# Tuning an antibody against GroES, one substitution at a time

The target was the co-chaperonin GroES: MATATAHATKSATKSATKLQPLGDRVVIKPTPREEMTKSGIVLPDTAKEKPQEGTVIAVGPGRILDDGKREAMDVKQGQKVLYAKYAGTEFKVEGEDLLIVSQKDILAVVQD

The starting binder was an antibody Fv: VH: EVTLKESGPALVKPTQTLTLTCTFSGFSLDDPLTEVGWIRQPPGKALEWLANIDAYDDKYYNPSLKNRLTISKDTSKNQVVLTMTNMDPVDTATYYCARRRPSKIDVWGQGTMVTVSS VL: DIQMTQSPSSLSASVGDRVTITCLASEDIDDDLAWYQQKPGKAPKLLIYAADRLHSGVPSRFSGSGSGTDYTLTISSLQPEDFATYYCQQDYTALLTFGGGTKVEIK

Here is the predicted structure of the unmutated complex.
Amino acid sequence: MATATAHATKSATKSATKLQPLGDRVVIKPTPREEMTKSGIVLPDTAKEKPQEGTVIAVGPGRILDDGKREAMDVKQGQKVLYAKYAGTEFKVEGEDLLIVSQKDILAVVQD
Amino acid sequence: EVTLKESGPALVKPTQTLTLTCTFSGFSLDDPLTEVGWIRQPPGKALEWLANIDAYDDKYYNPSLKNRLTISKDTSKNQVVLTMTNMDPVDTATYYCARRRPSKIDVWGQGTMVTVSS
Amino acid sequence: DIQMTQSPSSLSASVGDRVTITCLASEDIDDDLAWYQQKPGKAPKLLIYAADRLHSGVPSRFSGSGSGTDYTLTISSLQPEDFATYYCQQDYTALLTFGGGTKVEIK
Repeated sequence: MATATAHATKSATKSATKLQPLGDRVVIKPTPREEMTKSGIVLPDTAKEKPQEGTVIAVGPGRILDDGKREAMDVKQGQKVLYAKYAGTEFKVEGEDLLIVSQKDILAVVQD
Repeated sequence: EVTLKESGPALVKPTQTLTLTCTFSGFSLDDPLTEVGWIRQPPGKALEWLANIDAYDDKYYNPSLKNRLTISKDTSKNQVVLTMTNMDPVDTATYYCARRRPSKIDVWGQGTMVTVSS
Repeated sequence: DIQMTQSPSSLSASVGDRVTITCLASEDIDDDLAWYQQKPGKAPKLLIYAADRLHSGVPSRFSGSGSGTDYTLTISSLQPEDFATYYCQQDYTALLTFGGGTKVEIK
């Protein structure tokens, strides 16, 4: 599998050594507002799936399935993703605000 | 230390517009995980959510009150403002400003009592 | 919007009792549930978030459990300072809703 990008790998590796998610969970560093480039997404007032952009810092090993095998994870360390804003649990690691979500709350991988 | 403080009139007359200001400190409303909003509580009754605003200036309103509510922010002053039109005696309540983060409302202001009467 | 039904609306208990309060959501809220404590004349205080996560500074006698639509707040050994009104609140949508509250009174 391809390795993470250099800039995201360095920052993500430092944070990942402090926090390893379990199961299908993923650690995300949310993109600050001044760095965001998103536009044009219109959501209903009731939508949970209001997208936020962030970088994948760490990826869990996958959920153990009924047959004892691991479910494959659809995201990798270093990828930029859109995720549901109101999902997950926040943590602070060495002053960094991080978010742990289930893979199901990741809506898309942002491609070049 | 994170704090929020409500300010505005204690008494309004029916049909008037209520304007409440929340002044907060200890955080910035430019964090993608943070919202600031308003919850009210009539005397002896349950909490009722009114509105939230986030760092992207997206605004969320209680659907039953949406036509009467406007929320705005001034990031340079660390303030969030709620306007509620056409006040009625049933709107008498304590009004709270609060900070929302994922899965929680973690900090509340002390609340301000607003009485609507002739 | 998502309706939150709390039960009971009130209960009487003695110091040392185990107290259980339930909250039923009208649809699956995927553990996005918080519990608050409110004493008369005071703002609510966060107890539990994400269904089972204890907020900083909250005594360990408080715990949350449940999933899907059914959630529970438990006080394992009621203390004099725990007599208050408790609210659940869903955080699953951008439009927040609270339960009707449960008043816990001294017996």

Binder residues carry the prefix H: or L: for the heavy or light chain, and target residues carry none. Numbering is sequential along each chain and follows no antibody scheme.

The modelled site on GroES combined a loop from K85 to G88 with neighboring strands bearing Q52, E90, D97 and L99. It also took in loops around P30 and K48, and the helical residues K104 and D105. Every structure and every effect on binding described here was computed, not measured.

## H:D54Q

The first design replaced an aspartate in CDR-H2 with glutamine. The starting antibody could not be placed reliably on GroES, so the aspartate's partners were unknown.

The variant was predicted to bind worse and was dropped. Its placement was also uncertain, leaving no contacts to explain the result, though the lost negative charge may have mattered.

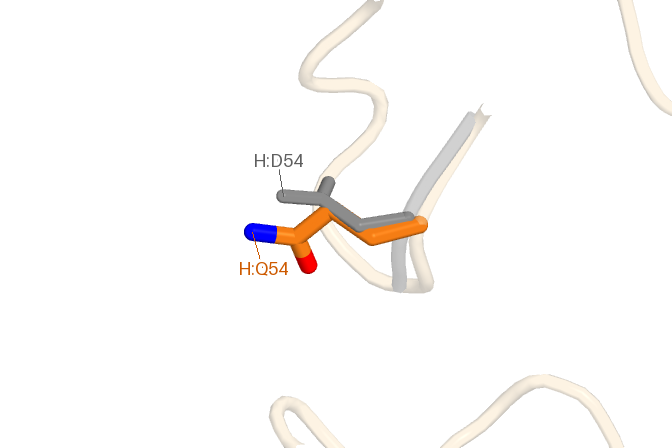
H:D54Q, with the old binder laid onto the new pose, the old side chain gray and the new one orange; target residues, blue in other close-ups, are too distant to appear. Only one of the repeated predictions is pictured each time, with dashes for its possible hydrogen bonds; the text goes by what most predictions agree on, which may be fewer bonds.

## H:D31K

Again working from the start, this substitution reversed a charge in CDR-H1, at an aspartate with no assignable contacts.

It was computed to be unfavorable, and the start remained the running best. With still no dependable pose, the cause was unclear.

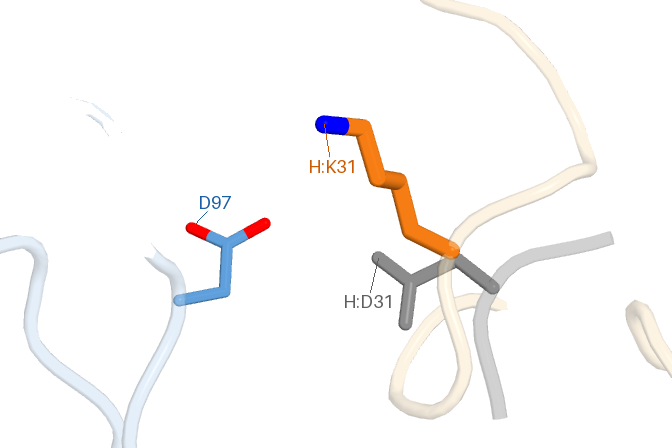
H:D31K, shown with target D97.

## H:Y60T

Next, a CDR-H2 tyrosine, its partners likewise unknown, became the much smaller threonine.

This design was predicted to bind worse, so the tyrosine stayed. Losing an aromatic ring can cost packing surface, but the complex was too uncertain to confirm that here.

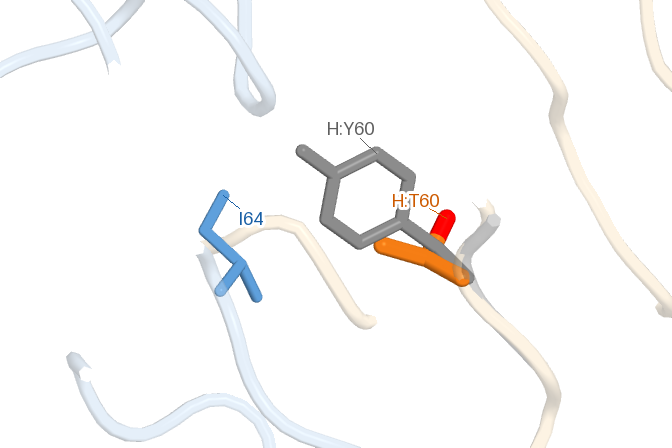
H:Y60T near target I64, with the old binder laid onto the new pose.

## H:A55G

This substitution removed the methyl group from a CDR-H2 alanine whose position relative to GroES was unresolved.

The change was computed to be favorable, and the design became the running best. The antibody now had a pose that could be interpreted, although the glycine made no consistent contact with the target. Glycine allows backbone shapes that alanine disfavors and may have helped the loop settle in this particular background, but the contacts offered no direct explanation.

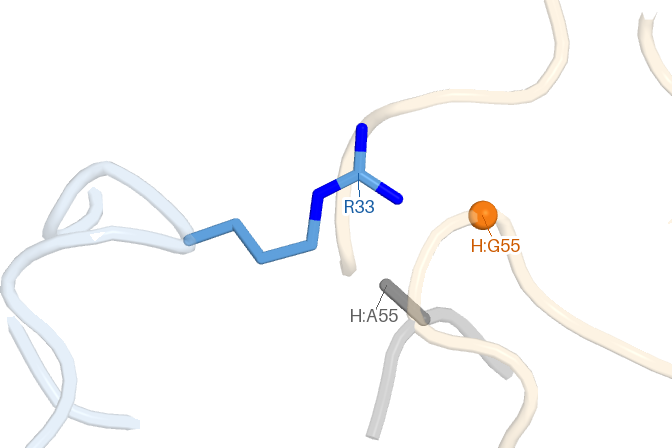
H:A55G, shown with target R33.

## L:D32R

In CDR-L1, an aspartate that only grazed Y86 and A87 was exchanged for arginine.

The resulting design was predicted to bind better, and L:D32R was carried forward alongside H:A55G. The arginine rested against A87 and formed a salt bridge with D105, though it also came near the positive K104. Elsewhere, H:Y56 gained packing and a hydrogen bond with Q52, while H:P32 lost its contacts with Q52 and K85, and H:E35 lost a salt bridge to K85. A long, positive side chain able to reach D105 probably outweighed those costs.

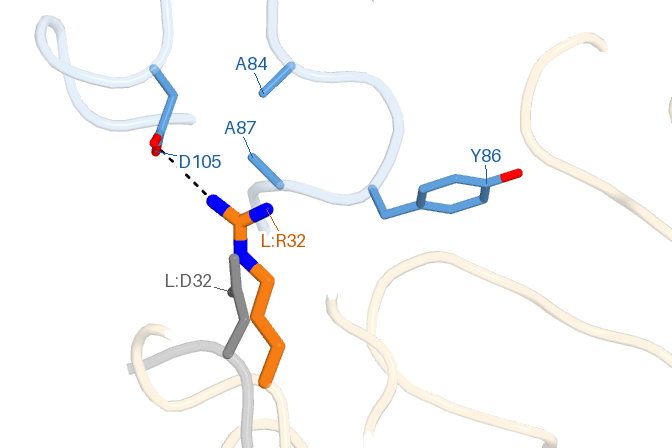
L:D32R among target A84, Y86, A87 and D105.

## L:R53N

This design put a shorter, neutral asparagine in place of a CDR-L2 arginine that brushed T89.

Predicted binding was essentially unchanged, and the substitution was not kept. The asparagine had no lasting contact with GroES, which suggested that the arginine's light touch had contributed little.

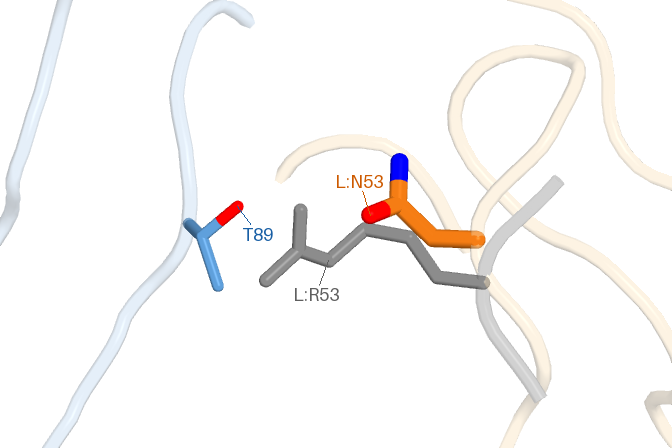
L:R53N, shown with target T89.

## H:P102G

Here glycine replaced a CDR-H3 proline that lay against L99.

The design was predicted to bind far worse and was set aside. The glycine backbone made a hydrogen bond to E90, and H:E35 regained its salt bridge with K85. However, both H:R101 and H:K104 lost salt bridges to E90, and H:Y56 lost its hydrogen bond to Q52. Removing the side chain likely took away nonpolar packing and loosened the loop, disturbing its neighbors too.

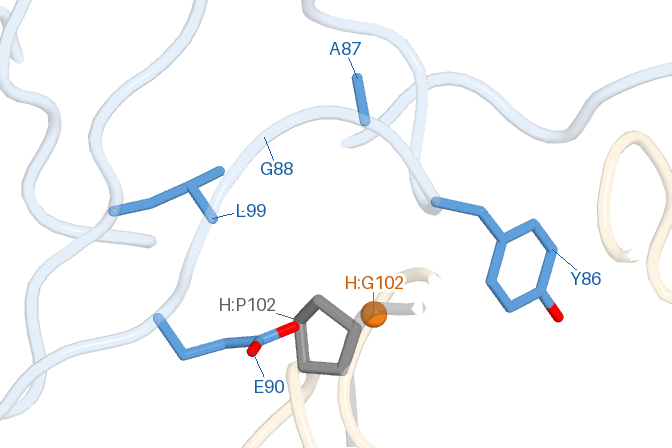
H:P102G with target Y86, A87, G88, E90 and L99.

## H:D54L

In the running best, H:D54 formed a salt bridge with K85. This design substituted leucine, which is similarly branched but nonpolar.

The substitution was computed to be strongly unfavorable, and the aspartate was retained. The variant could no longer be placed on GroES with confidence. Together with the earlier glutamine result, this pointed to a need for negative charge, since neither a polar nor a greasy neutral residue had filled the role.

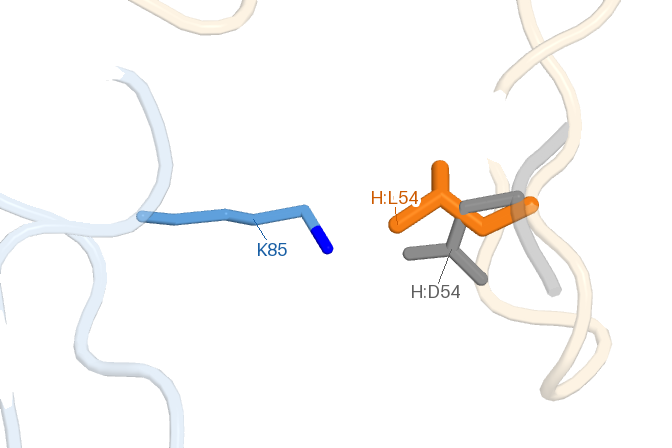
H:D54L beside target K85, with the variant laid onto the earlier design's pose.

## L:D91T

An aspartate in CDR-L3, in only marginal contact with Y86, became threonine.

This variant was predicted to bind better and took over as the running best. The threonine's own contact with Y86 was still marginal, but H:P102 shifted its packing from L99 to Y86. One plausible reading is that a charge was poorly suited to this spot near the aromatic ring, because a carboxylate is costly to shield from water without a partner.

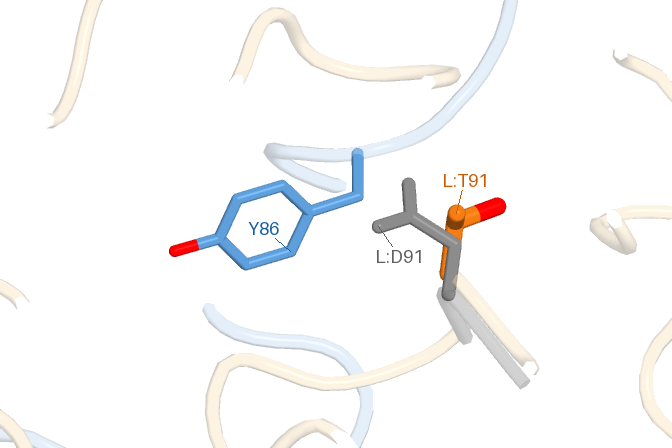
L:D91T, shown with target Y86.

## H:R100L

The CDR-H3 arginine H:R100 leaned against Y86. In this design it was shortened to leucine.

The antibody was predicted to bind much worse, so the running best stood. Leucine made no stable contact with the target, and K48 lost both its salt bridge with L:E27 and its packing with L:Y92. New contacts from H:E35 and H:Y60 to K85, and from L:A94 to E49, evidently did not compensate. Leucine may have lacked the reach or the charge needed to sit against Y86.

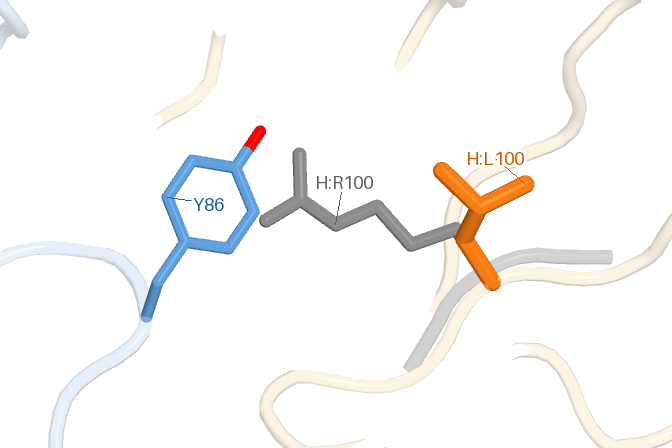
H:R100L, shown with target Y86.

## H:G55A

This design restored the original alanine in CDR-H2, where the glycine now just skimmed R33.

The reversal was computed to be about neutral, and glycine stayed in the running best. Alanine skimmed R33 in the same way, while L:Y92 lost its packing on K48. The earlier benefit of glycine therefore seemed to depend on context, perhaps fading once the two light-chain substitutions were present.

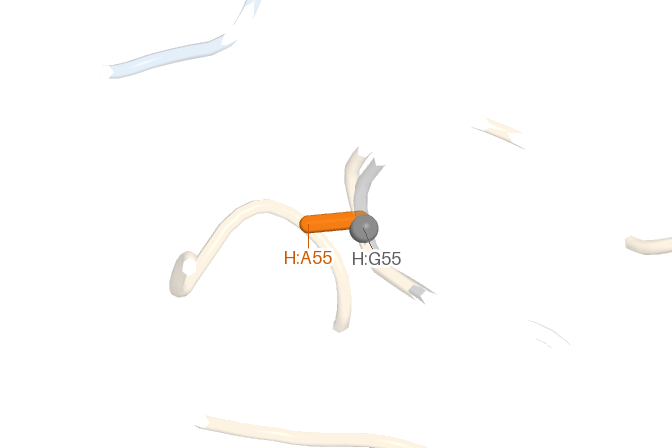
H:G55A, with no target residue near enough to be drawn.

## H:R100F

The arginine packed against Y86 was next replaced with phenylalanine, a large aromatic residue.

This was computed to be highly unfavorable and was discarded. The new ring found no steady contact with Y86 or any other target residue. L:Y92 again lost K48, although H:E35 gained a salt bridge to K85 and H:D58 packed against K50. With two different hydrophobic residues faring badly, the position appeared to depend on arginine's length or its charged guanidinium group.

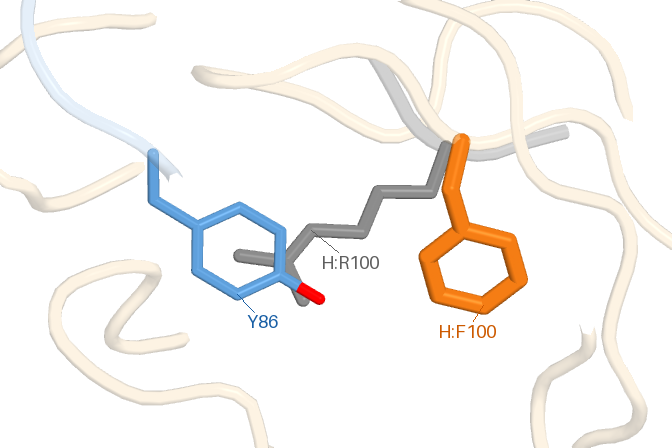
H:R100F, shown with target Y86.

## H:D31H

H:D31 sat close to D97, putting two negative charges side by side. This substitution turned it into histidine.

Predicted binding stayed about level, and the aspartate was kept. Histidine packed against D97 and hydrogen-bonded to it. H:P32, H:Y60 and L:A94 gained contacts with Q52, K85 and E49 respectively, while L:Y92 lost K48. The contacts did not explain why these gains brought no benefit. Given that lysine had been unfavorable in the starting background, the apparent repulsion was probably not a major liability.

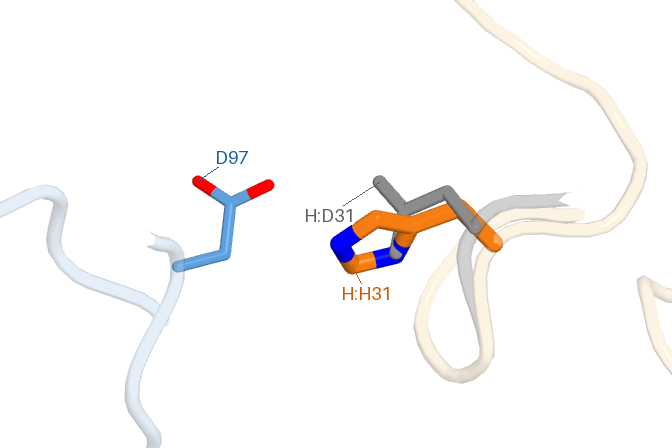
H:D31H beside target D97.

## H:P102L

By now H:P102 rested on Y86 and E90. This design exchanged it for the larger leucine.

The variant was predicted to bind about as well as the running best and was not adopted. Leucine preserved both contacts and also reached T89 and L99. Set against the glycine result, this suggested that a nonpolar side chain mattered more than proline's ring in particular, and that extra bulk added little.

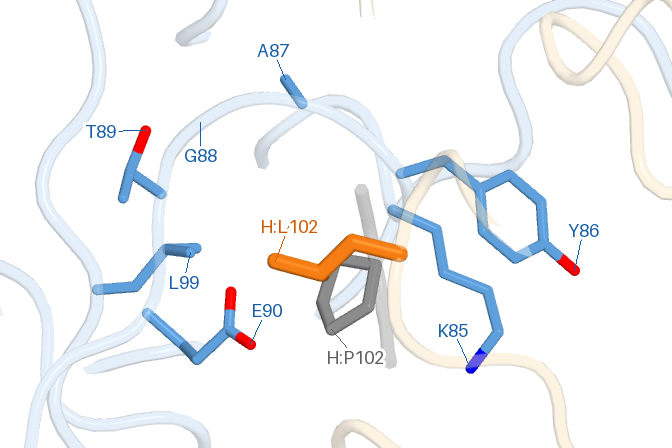
H:P102L with target K85 through E90 and L99.

## L:T91Y

The threonine at the fringe of Y86 was replaced with tyrosine.

The computed effect was negligible, so threonine remained. Tyrosine also made only glancing contact with Y86, while H:P102 moved from Y86 back to L99 and L:R32 picked up packing on Y86. The similar showing of two such different neutral residues supported the idea that the earlier gain came from removing the aspartate.

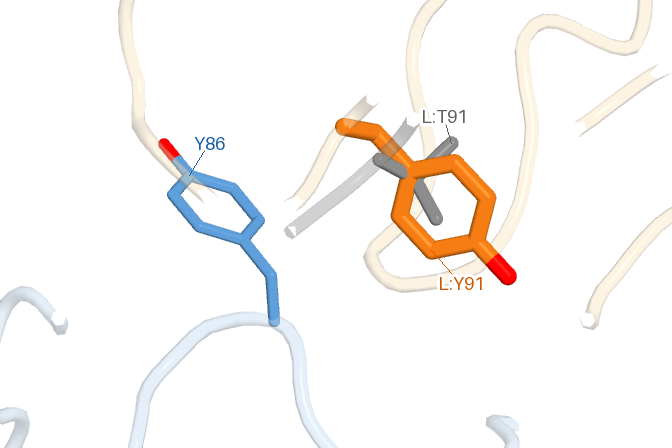
L:T91Y, shown with target Y86.

## H:A55G + L:D32R + L:D91T

The best design overall carried these three substitutions: VH: EVTLKESGPALVKPTQTLTLTCTFSGFSLDDPLTEVGWIRQPPGKALEWLANIDGYDDKYYNPSLKNRLTISKDTSKNQVVLTMTNMDPVDTATYYCARRRPSKIDVWGQGTMVTVSS VL: DIQMTQSPSSLSASVGDRVTITCLASEDIDDRLAWYQQKPGKAPKLLIYAADRLHSGVPSRFSGSGSGTDYTLTISSLQPEDFATYYCQQTYTALLTFGGGTKVEIK

It was predicted to bind far better than the start, with moderate confidence in the modelled interface.

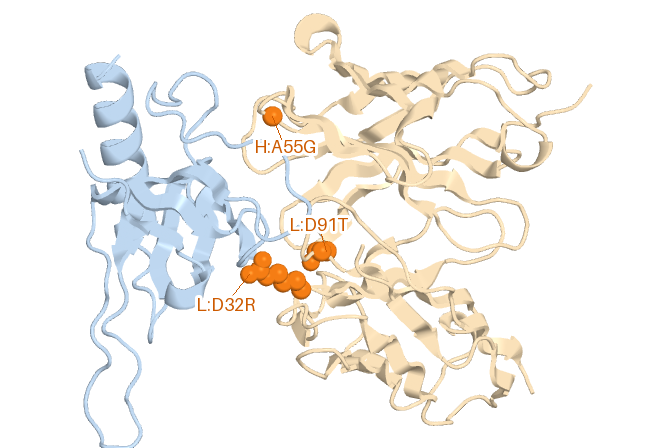
The whole final complex, with GroES pale blue, the binder pale orange and the side chains that differ from the start as orange spheres.

## What GroES wants from a binder

The predictions favored matched charges around a packed Y86. The clearest preferences were for aspartate at H:54 facing K85, arginine at H:100 against Y86, and arginine at L:32 reaching D105. They also favored a nonpolar side chain, proline or leucine, at H:102, and a neutral one, threonine or tyrosine, at L:91. Glycine at H:55 helped early, but alanine later served about as well.

Other modelled contacts were never tested by substitution. These included H:E35 with Y86, H:Y56 with R33, M36 and Q52, and salt bridges from H:D58 to K50, H:R101 to D97, L:E27 to K48 and L:D30 to K104.

The predictions argued against neutralizing H:D54, making H:R100 hydrophobic or reducing H:P102 to glycine. In the starting background they also disfavored lysine at H:31 and threonine in place of H:Y60, which packed on K50 in the best design. Simply adding contacts at H:31 or H:102 brought no predicted gain.